User: The target is glutaredoxin from Gracilibacillus: MKSDVTIYTTTMCPVCQMVRQFLTNINVDYNEVNVDFRPIEMMKLIGKTKRLTVPQTNIHGKWVFGFNPEGILQALEQVMEFEEGR

The starting nanobody, numbered sequentially, is: QVQLVESGGGLVQAEGSLRLSCLVSGDSSGAIMMGWYRQAPGKQREFVARIFRTGRIRYADSVRGRFTISKDNSKKTLYLQMGSLQPEDTAVYYCRLRSSSSYWGQGTQVTVSS

The predicted pose of the binder on its target:
């Protein structure tokens, strides 16, 4: 499993680009799900998070909303700490 | 690619001090965690100390209060200041960097004589 980081985006989304750039700058691989014209994918996302806006970033089951670099780092840290043992 | 090179090991008398260094070369921009591990003869490799990108630090109980982990980003170097050394601290000490991948140094020997 190479990447458990997924960003949910739309095509014209400047904040999504800020998240992409941040993930690239810290050398984190990610999958992208563009929800434009994909109502089933958008409905699944809203059902999980109760949020209507993008970006939404899932990091190993932890959700980060909007552009939030510290939240992304904390989620990654928590995953790594769990994998290393408490 | 990331390469890690430890230095600063050696022979020291009990109650002495030693500072280990780990020089990071290559692209470390994705590092979320760095740390020190050790392996004594006949034992499994064990955690010693780690520092996260957020600045949070963890120590093994056996070294808390005696060892201090730190980093100098300008020198791309991770440090382990070891004080009040005991013969039980004798081991090969390894530097680790964790990003999407895990990188290890080749180790530096620390030997504490009584």
């Amino acid at each position: 499993m190479k990447s458990d980081v997924t960003i949910y985006t739309t095509t014209m989304c400047p904040v999504c680009q800020m998240v992409r750039q941040f993930l690239t700058n810290i050398n984190v691989d990610y999958n992208e799900v563009n929800v434009d014209f994909r109502p089933i994918e958008m409905m699944k996302l809203i059902g999980k998070t109760k949020r209507l806006t993008v970006p939404q970033t899932n990091i190993h089951g932890k959700w980060v909303f909007g552009f939030n670099p510290e939240g992304i780092l904390q989620a990654l840290e928590q995953v790594m700490e769990f994998e290393e043992g408490r | 690619q990331v390469q890690l090179v430890e230095s600063g090991g050696g022979l020291v008398q009990a109650e002495g001090s030693l500072r280990l260094s780990c020089l990071v070369s290559g692209d470390s921009s994705g590092a979320i965690m760095m740390g020190w591990y050790r392996q004594a003869p006949g034992k499994q490799r064990e955690f010693v100390a780690r520092i996260f990108r957020t600045g949070r630090i963890r120590y093994a109980d056996s070294v808390r209060g005696r060892f201090t982990i730190s980093k100098d980003n300008s020198k791309k170097t991770l440090y382990l200041q070891m004080g009040s050394l005991q013969p039980e601290d004798t081991a090969v000490y390894y530097c680790r960097l964790r990003s999407s991948s895990s990188y290890w140094g080749q180790g530096t020997q620390v030997t504490v004589s009584s």

Expert: All structures and changes in binding here are predictions, not measurements.

User: What happens on mutating the binder's arginine 96 to asparagine?

Expert: Arg96, in CDR3, forms a salt bridge with target Glu84. The mutant ranks about level with the start, which remains the running best. Asn96 makes no steady contact, and binder Tyr37 and Arg50 lose their bonds to Glu84. New contacts may compensate: binder Met33 meets target Met80 and Glu84, and Arg50 pairs with target Glu81.

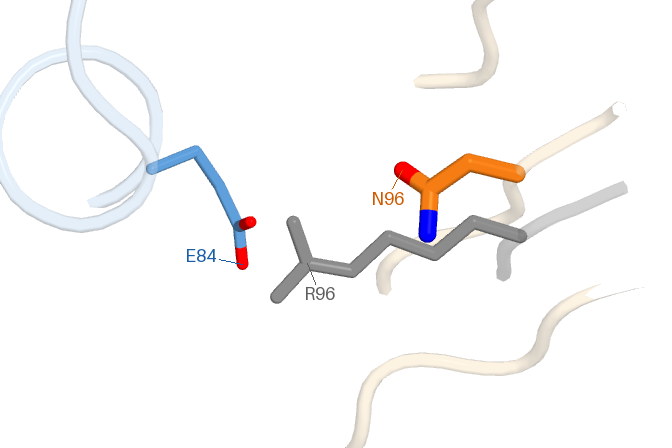
Arginine 96 to asparagine near target Glu84, with the old side chain gray, the new one orange and the target blue. In every panel, a dashed line is a polar contact in that particular model; the text goes by what most predictions agree on, which may be fewer bonds.

User: And serine 28 to glycine?

Expert: Ser28, in CDR1, has no stable contact with the target. This mutant ranks far higher and becomes the running best. Gly28 makes none either, but binder Ile32 now reaches target Ile26, binder Phe52 meets target Met80, and binder Ser99 hydrogen-bonds to the Ile26 backbone. Glycine's flexibility may let the loop settle better.

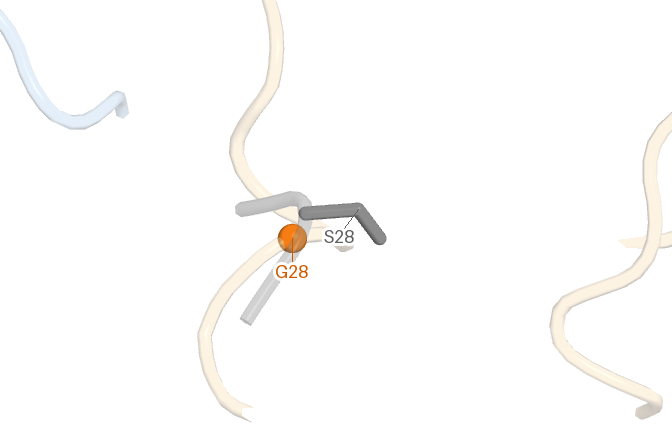
Serine 28 to glycine, with no target residue close enough to draw.

User: What about serine 99 to threonine?

Expert: In CDR3, Ser99 bonds to the target's Ile26 backbone and rests against Asn27. The mutant greatly underperforms in silico. Thr99 loses both contacts, binder Ile32 leaves Ile26, and binder Ser100 loses its bonds to target Asn27 and Asp29. The added methyl probably crowds a close fit.

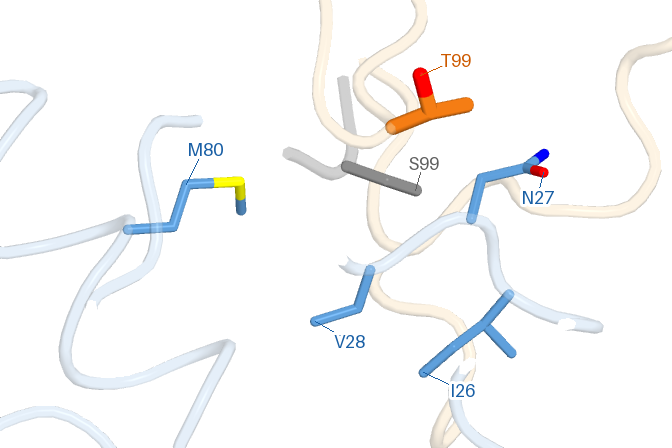
Serine 99 to threonine, with target Ile26, Asn27, Val28 and Met80.

User: How does glycine 30 to serine fare?

Expert: Gly30, in CDR1, only grazes target Asn25, Ile26 and Asn27. By the model, the mutant is less likely to bind. Ser30 gains packing against Ile26 and a hydrogen bond to Asn27, so the contacts do not explain the drop.

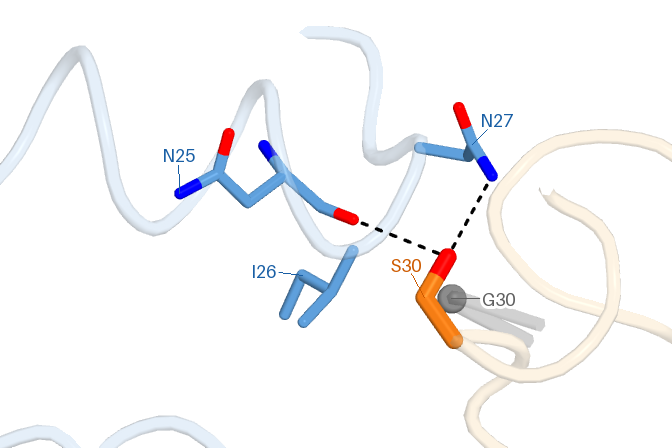
Glycine 30 to serine, with target Asn25, Ile26 and Asn27.

User: And phenylalanine 52 to lysine?

Expert: Phe52, in CDR2, lies across target Glu77, Met80 and Glu81. The mutant ranks far lower, and no reliable bound arrangement emerges. Despite the acidic surroundings, a flexible positive side chain apparently cannot replace the ring's broad packing surface.

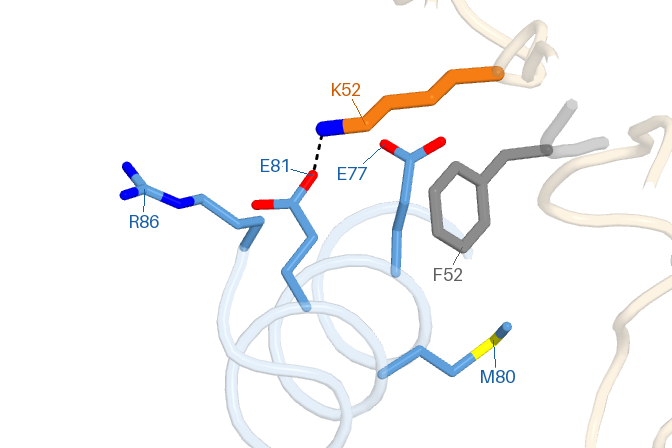
Phenylalanine 52 to lysine, with target Glu77, Met80, Glu81 and Arg86.

User: What does isoleucine 32 to valine do?

Expert: Ile32, in CDR1, touches a hydrophobic patch of target Ile26, Val28, Leu76 and Met80. Valine outperforms it in silico and is carried forward. Val32 keeps all those contacts but Val28, while binder Arg58 gains one with target Arg86. The smaller side chain may fit the patch more comfortably.

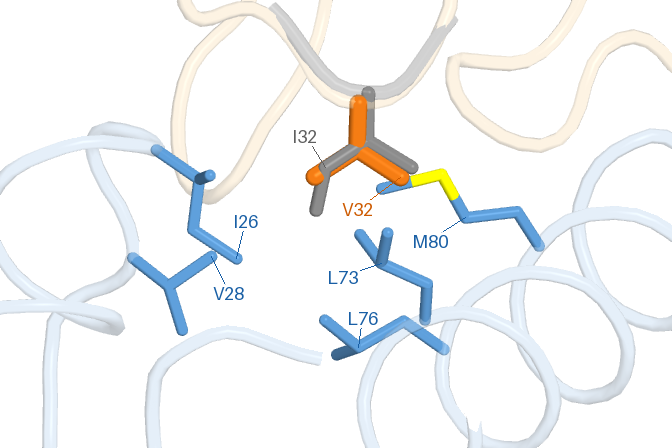
Isoleucine 32 to valine, with target Ile26, Val28, Leu76 and Met80.

User: And arginine 53 to isoleucine?

Expert: Arg53, in CDR2, leans on target Ile26 and Leu73. The ranking is essentially unchanged, so arginine stays. Ile53 keeps only Leu73, and binder Arg58 leaves target Arg86. This position seems to supply nonpolar contact rather than charge.

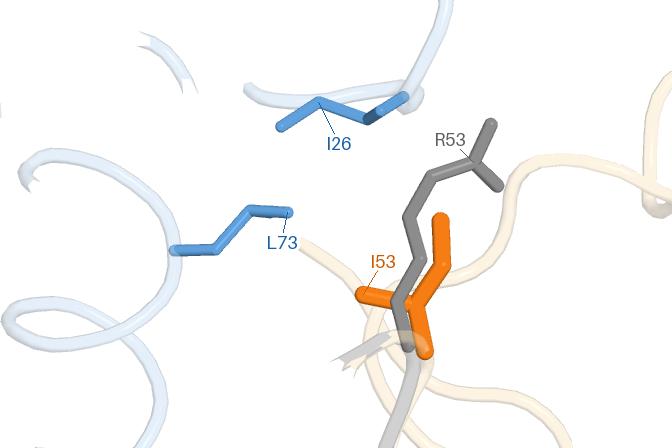
Arginine 53 to isoleucine, with target Ile26 and Leu73.

User: What about aspartate 27 to serine, glycine 30 to asparagine and phenylalanine 52 to tyrosine together?

Expert: Binder Asp27, in CDR1, has a backbone hydrogen bond to target Asn27. Gly30 skims target residues 25 to 27, and Phe52 covers target Glu77, Met80 and Glu81. The combination ranks higher and becomes the running best.

Ser27 keeps the backbone bond, Asn30 packs against and hydrogen-bonds to target Asn25, and Tyr52 retains the ring's packing while adding a hydrogen bond to Glu81. Binder Thr54 gains a backbone bond to Glu77, though binder Arg50 and Arg56 lose salt bridges to target Glu84 and Glu77, respectively. The new hydrogen bonds plausibly help, but no single mutation can take the credit.

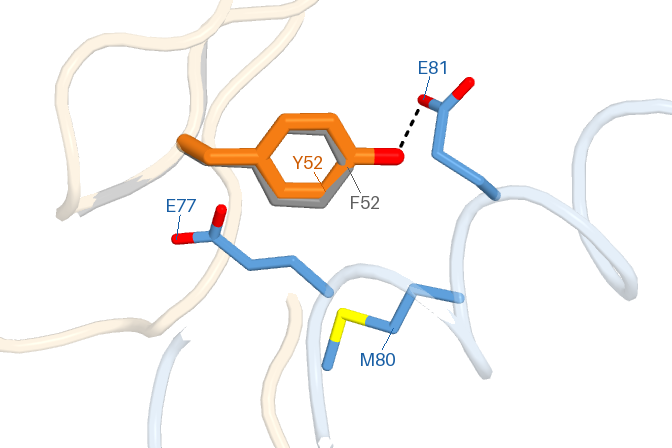
Phenylalanine 52 to tyrosine, with target Glu77, Met80 and Glu81.

User: And valine 32 to isoleucine, tyrosine 52 to arginine and serine 99 to phenylalanine?

Expert: Val32 sits on the hydrophobic patch, Tyr52 on the target's acidic helix, and Ser99 against target Ile26 and Asn27. This mutant is far less likely to bind, by the model, and has no dependable placement. Losing the ring at 52 and crowding position 99 could both contribute.

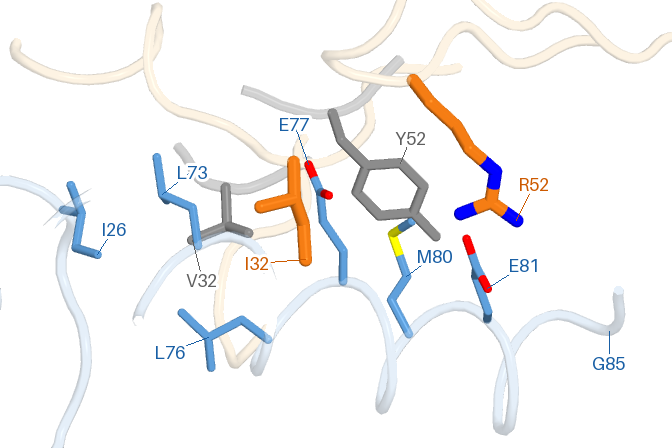
Valine 32 to isoleucine and tyrosine 52 to arginine, with target Ile26, Leu76, Glu77, Met80 and Glu81.

User: How about serine 100 to tyrosine?

Expert: Ser100, in CDR3, bonds backbone to backbone with target Asn27, touches Val28 and Asp29, and hydrogen-bonds to the Asp29 backbone. Tyrosine ranks far lower. It loses both bonds, instead bonding to the target's Met1 backbone and lying against Met1, Lys2, Ser3 and Asp29. The ring is probably too bulky for the original pairing.

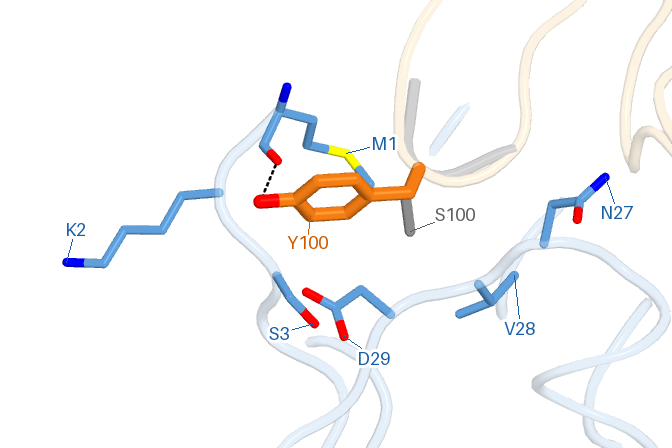
Serine 100 to tyrosine, with target Met1, Lys2, Ser3, Asn27 and Asp29.

User: What does serine 99 to threonine do in the current running best?

Expert: Ser99 still holds the target's Ile26 backbone and touches Asn27. Again the mutant underperforms heavily in silico. Thr99 bonds to the Asn27 backbone instead, and binder Val32 loses Ile26. Binder Thr54 loses contacts with target Glu77 while binder Arg56 regains them. The branched side chain seems to shift the binder's seating.

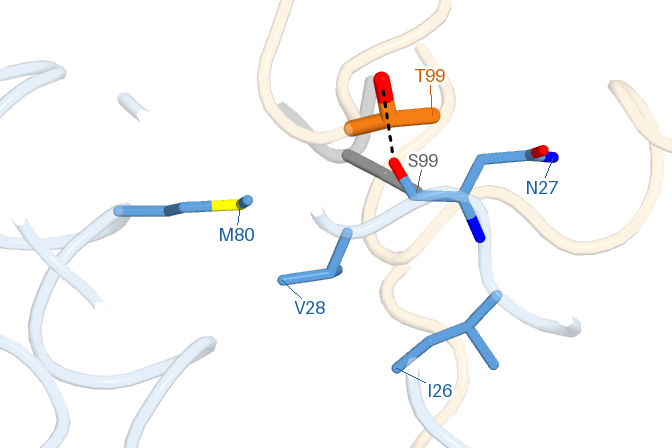
Serine 99 to threonine beside target Ile26, Asn27, Val28 and Met80.

User: And serine 100 to asparagine?

Expert: Ser100 runs along target Asn27, Val28 and Asp29. The mutant ranks lower. Asn100 keeps the Val28 and Asp29 contacts but, like tyrosine, loses the backbone pairing with Asn27, which suggests that this bond matters.

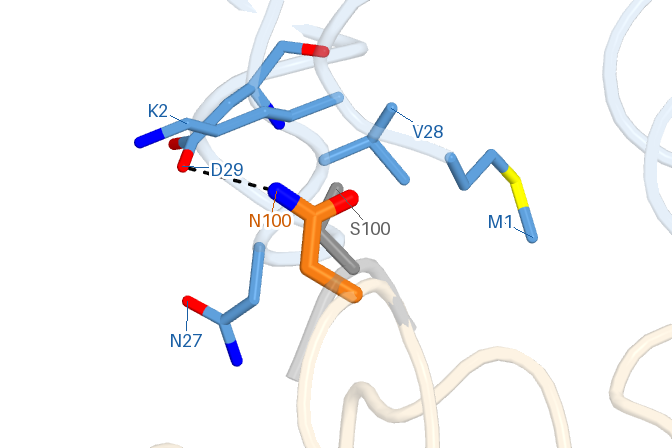
Serine 100 to asparagine, with target Asn27, Val28 and Asp29.

User: What about tyrosine 52 to asparagine, arginine 53 to isoleucine and arginine 96 to asparagine?

Expert: Tyr52 covers target Glu77, Met80 and Glu81, Arg53 touches target Ile26 and Leu73, and Arg96 pairs with target Glu84. By the model, binding is far less likely. Asn52 contacts only Glu77, Ile53 only Leu73, and Asn96 nothing steadily, while CDR1 contacts rearrange. The mutations at 53 and 96 are each neutral alone in earlier backgrounds, so the lost ring is the likeliest cause.

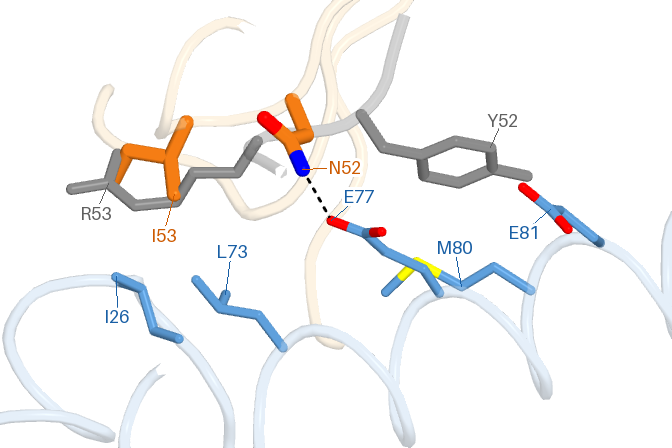
Tyrosine 52 to asparagine and arginine 53 to isoleucine, with target Ile26, Leu73, Glu77, Met80 and Glu81.

User: And serine 27 to aspartate, arginine 53 to leucine and arginine 56 to lysine?

Expert: Ser27 has a backbone bond to target Asn27, Arg53 rests on target Ile26 and Leu73, and Arg56, in CDR2, brushes target Glu77 and Glu81. The mutant ranks about the same and is not kept. Asp27 hardly reaches Asn27, Leu53 touches only Leu73, and binder Thr54 loses its backbone bond. Salt bridges from Lys56 to both glutamates may offset those losses.

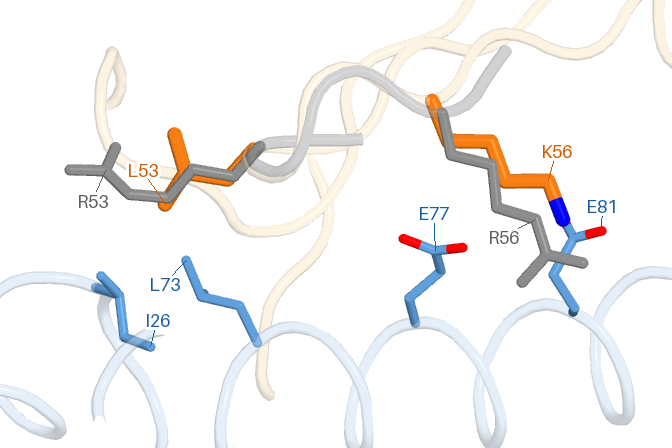
Arginine 53 to leucine and arginine 56 to lysine, with target Ile26, Leu73, Glu77 and Glu81.

User: How does tyrosine 52 to aspartate fare?

Expert: Tyr52 spans target Glu77, Met80 and Glu81, hydrogen-bonding to the last. Aspartate underperforms by a wide margin in silico, leaving no trustworthy complex. It removes the ring and is probably repelled by the glutamates.

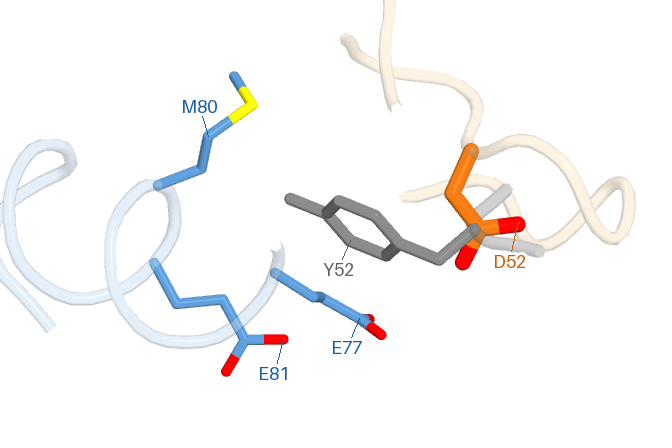
Tyrosine 52 to aspartate, with target Glu77, Met80 and Glu81.

User: What about arginine 53, arginine 96 and serine 99 all to lysine?

Expert: On the target, Arg53 touches Ile26 and Leu73, Arg96 pairs with Glu84, and Ser99 meets Ile26 and Asn27. The mutant ranks far lower, and its position on the target is uncertain. Since even threonine is poorly tolerated at 99, lysine there is the main suspect, though it is not tested alone.

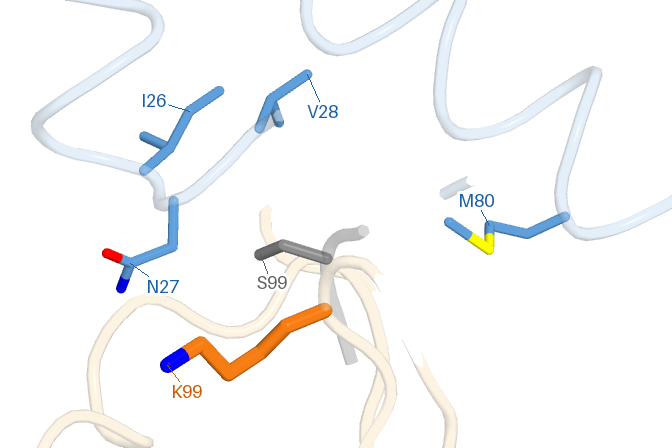
Serine 99 to lysine, with target Ile26, Asn27, Val28 and Met80.

User: And arginine 53 to tyrosine?

Expert: Arg53 lies against target Ile26 and Leu73. By the model, the mutant is about as likely to bind, so the running best stands. Tyr53 keeps both contacts and adds a backbone bond to target Glu77. Binder Met33 gains target Met80, while binder Val32 loses Ile26, and these changes may cancel.

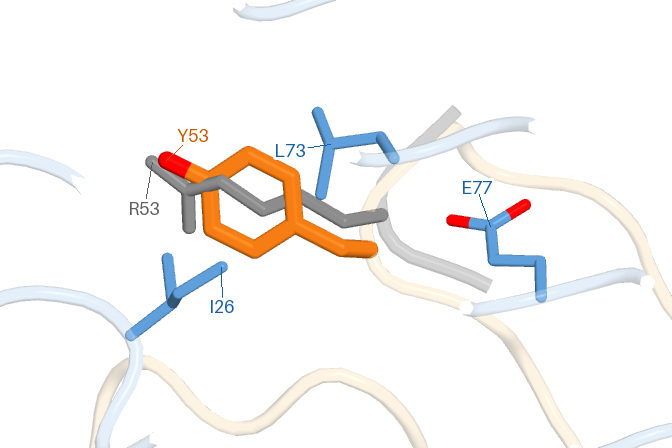
Arginine 53 to tyrosine, with target Ile26, Leu73 and Glu77.

User: What about tyrosine 52 to arginine, arginine 53 to phenylalanine and serine 100 to histidine?

Expert: Tyr52 sits on the acidic helix, Arg53 on target Ile26 and Leu73, and Ser100 along target Asn27 to Asp29. The mutant ranks far lower and cannot be placed with confidence. The sensitive positions 52 and 100 are likelier causes than 53.

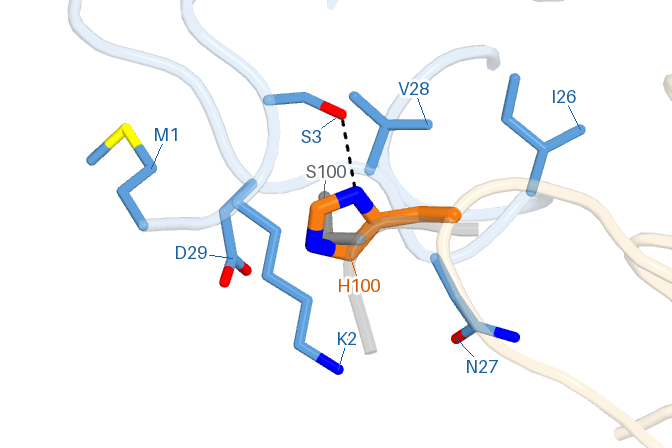
Serine 100 to histidine, with target Met1, Asn27, Val28 and Asp29.

User: Which design is best overall?

Expert: The best ranks far higher than the start and has a confidently predicted interface. It carries Ser27, Gly28, Asn30, Val32 and Tyr52: QVQLVESGGGLVQAEGSLRLSCLVSGSGSNAVMMGWYRQAPGKQREFVARIYRTGRIRYADSVRGRFTISKDNSKKTLYLQMGSLQPEDTAVYYCRLRSSSSYWGQGTQVTVSS

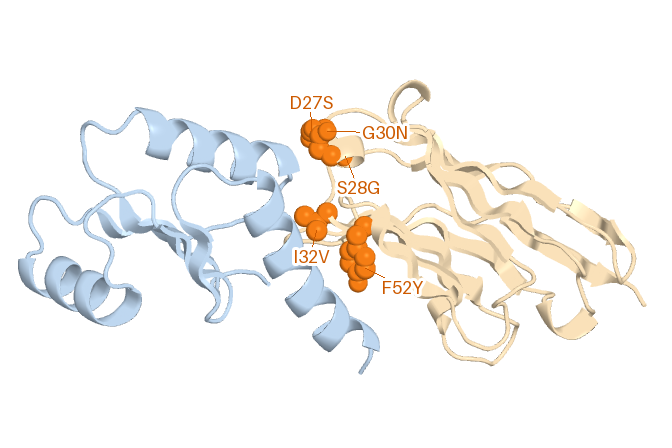
The final complex, with the target pale blue, the binder pale orange and side chains that differ from the start as orange spheres.

User: What does this target want from a binder?

Expert: On the target's acidic helix, the predictions favor an aromatic ring at binder position 52, over Glu77, Met80 and Glu81. Around it, binder Arg50, Arg58, Arg96 and Arg98 form salt bridges to glutamates, and binder Tyr37 and Thr54 add hydrogen bonds. Arg96 appears replaceable, and position 53 accepts several side chains that reach target Leu73.

Along target Ile26 to Asp29, they favor small serines at binder positions 99 and 100, bonding to the target's backbone. In CDR1, they favor glycine at 28 and valine at 32, the latter on target Ile26, Leu76 and Met80. Binder Ser27 and Asn30 are supported only as part of a combination.

The changes to avoid, by the model, are charged or small polar replacements at 52, larger side chains at 99 or 100, and serine at 30.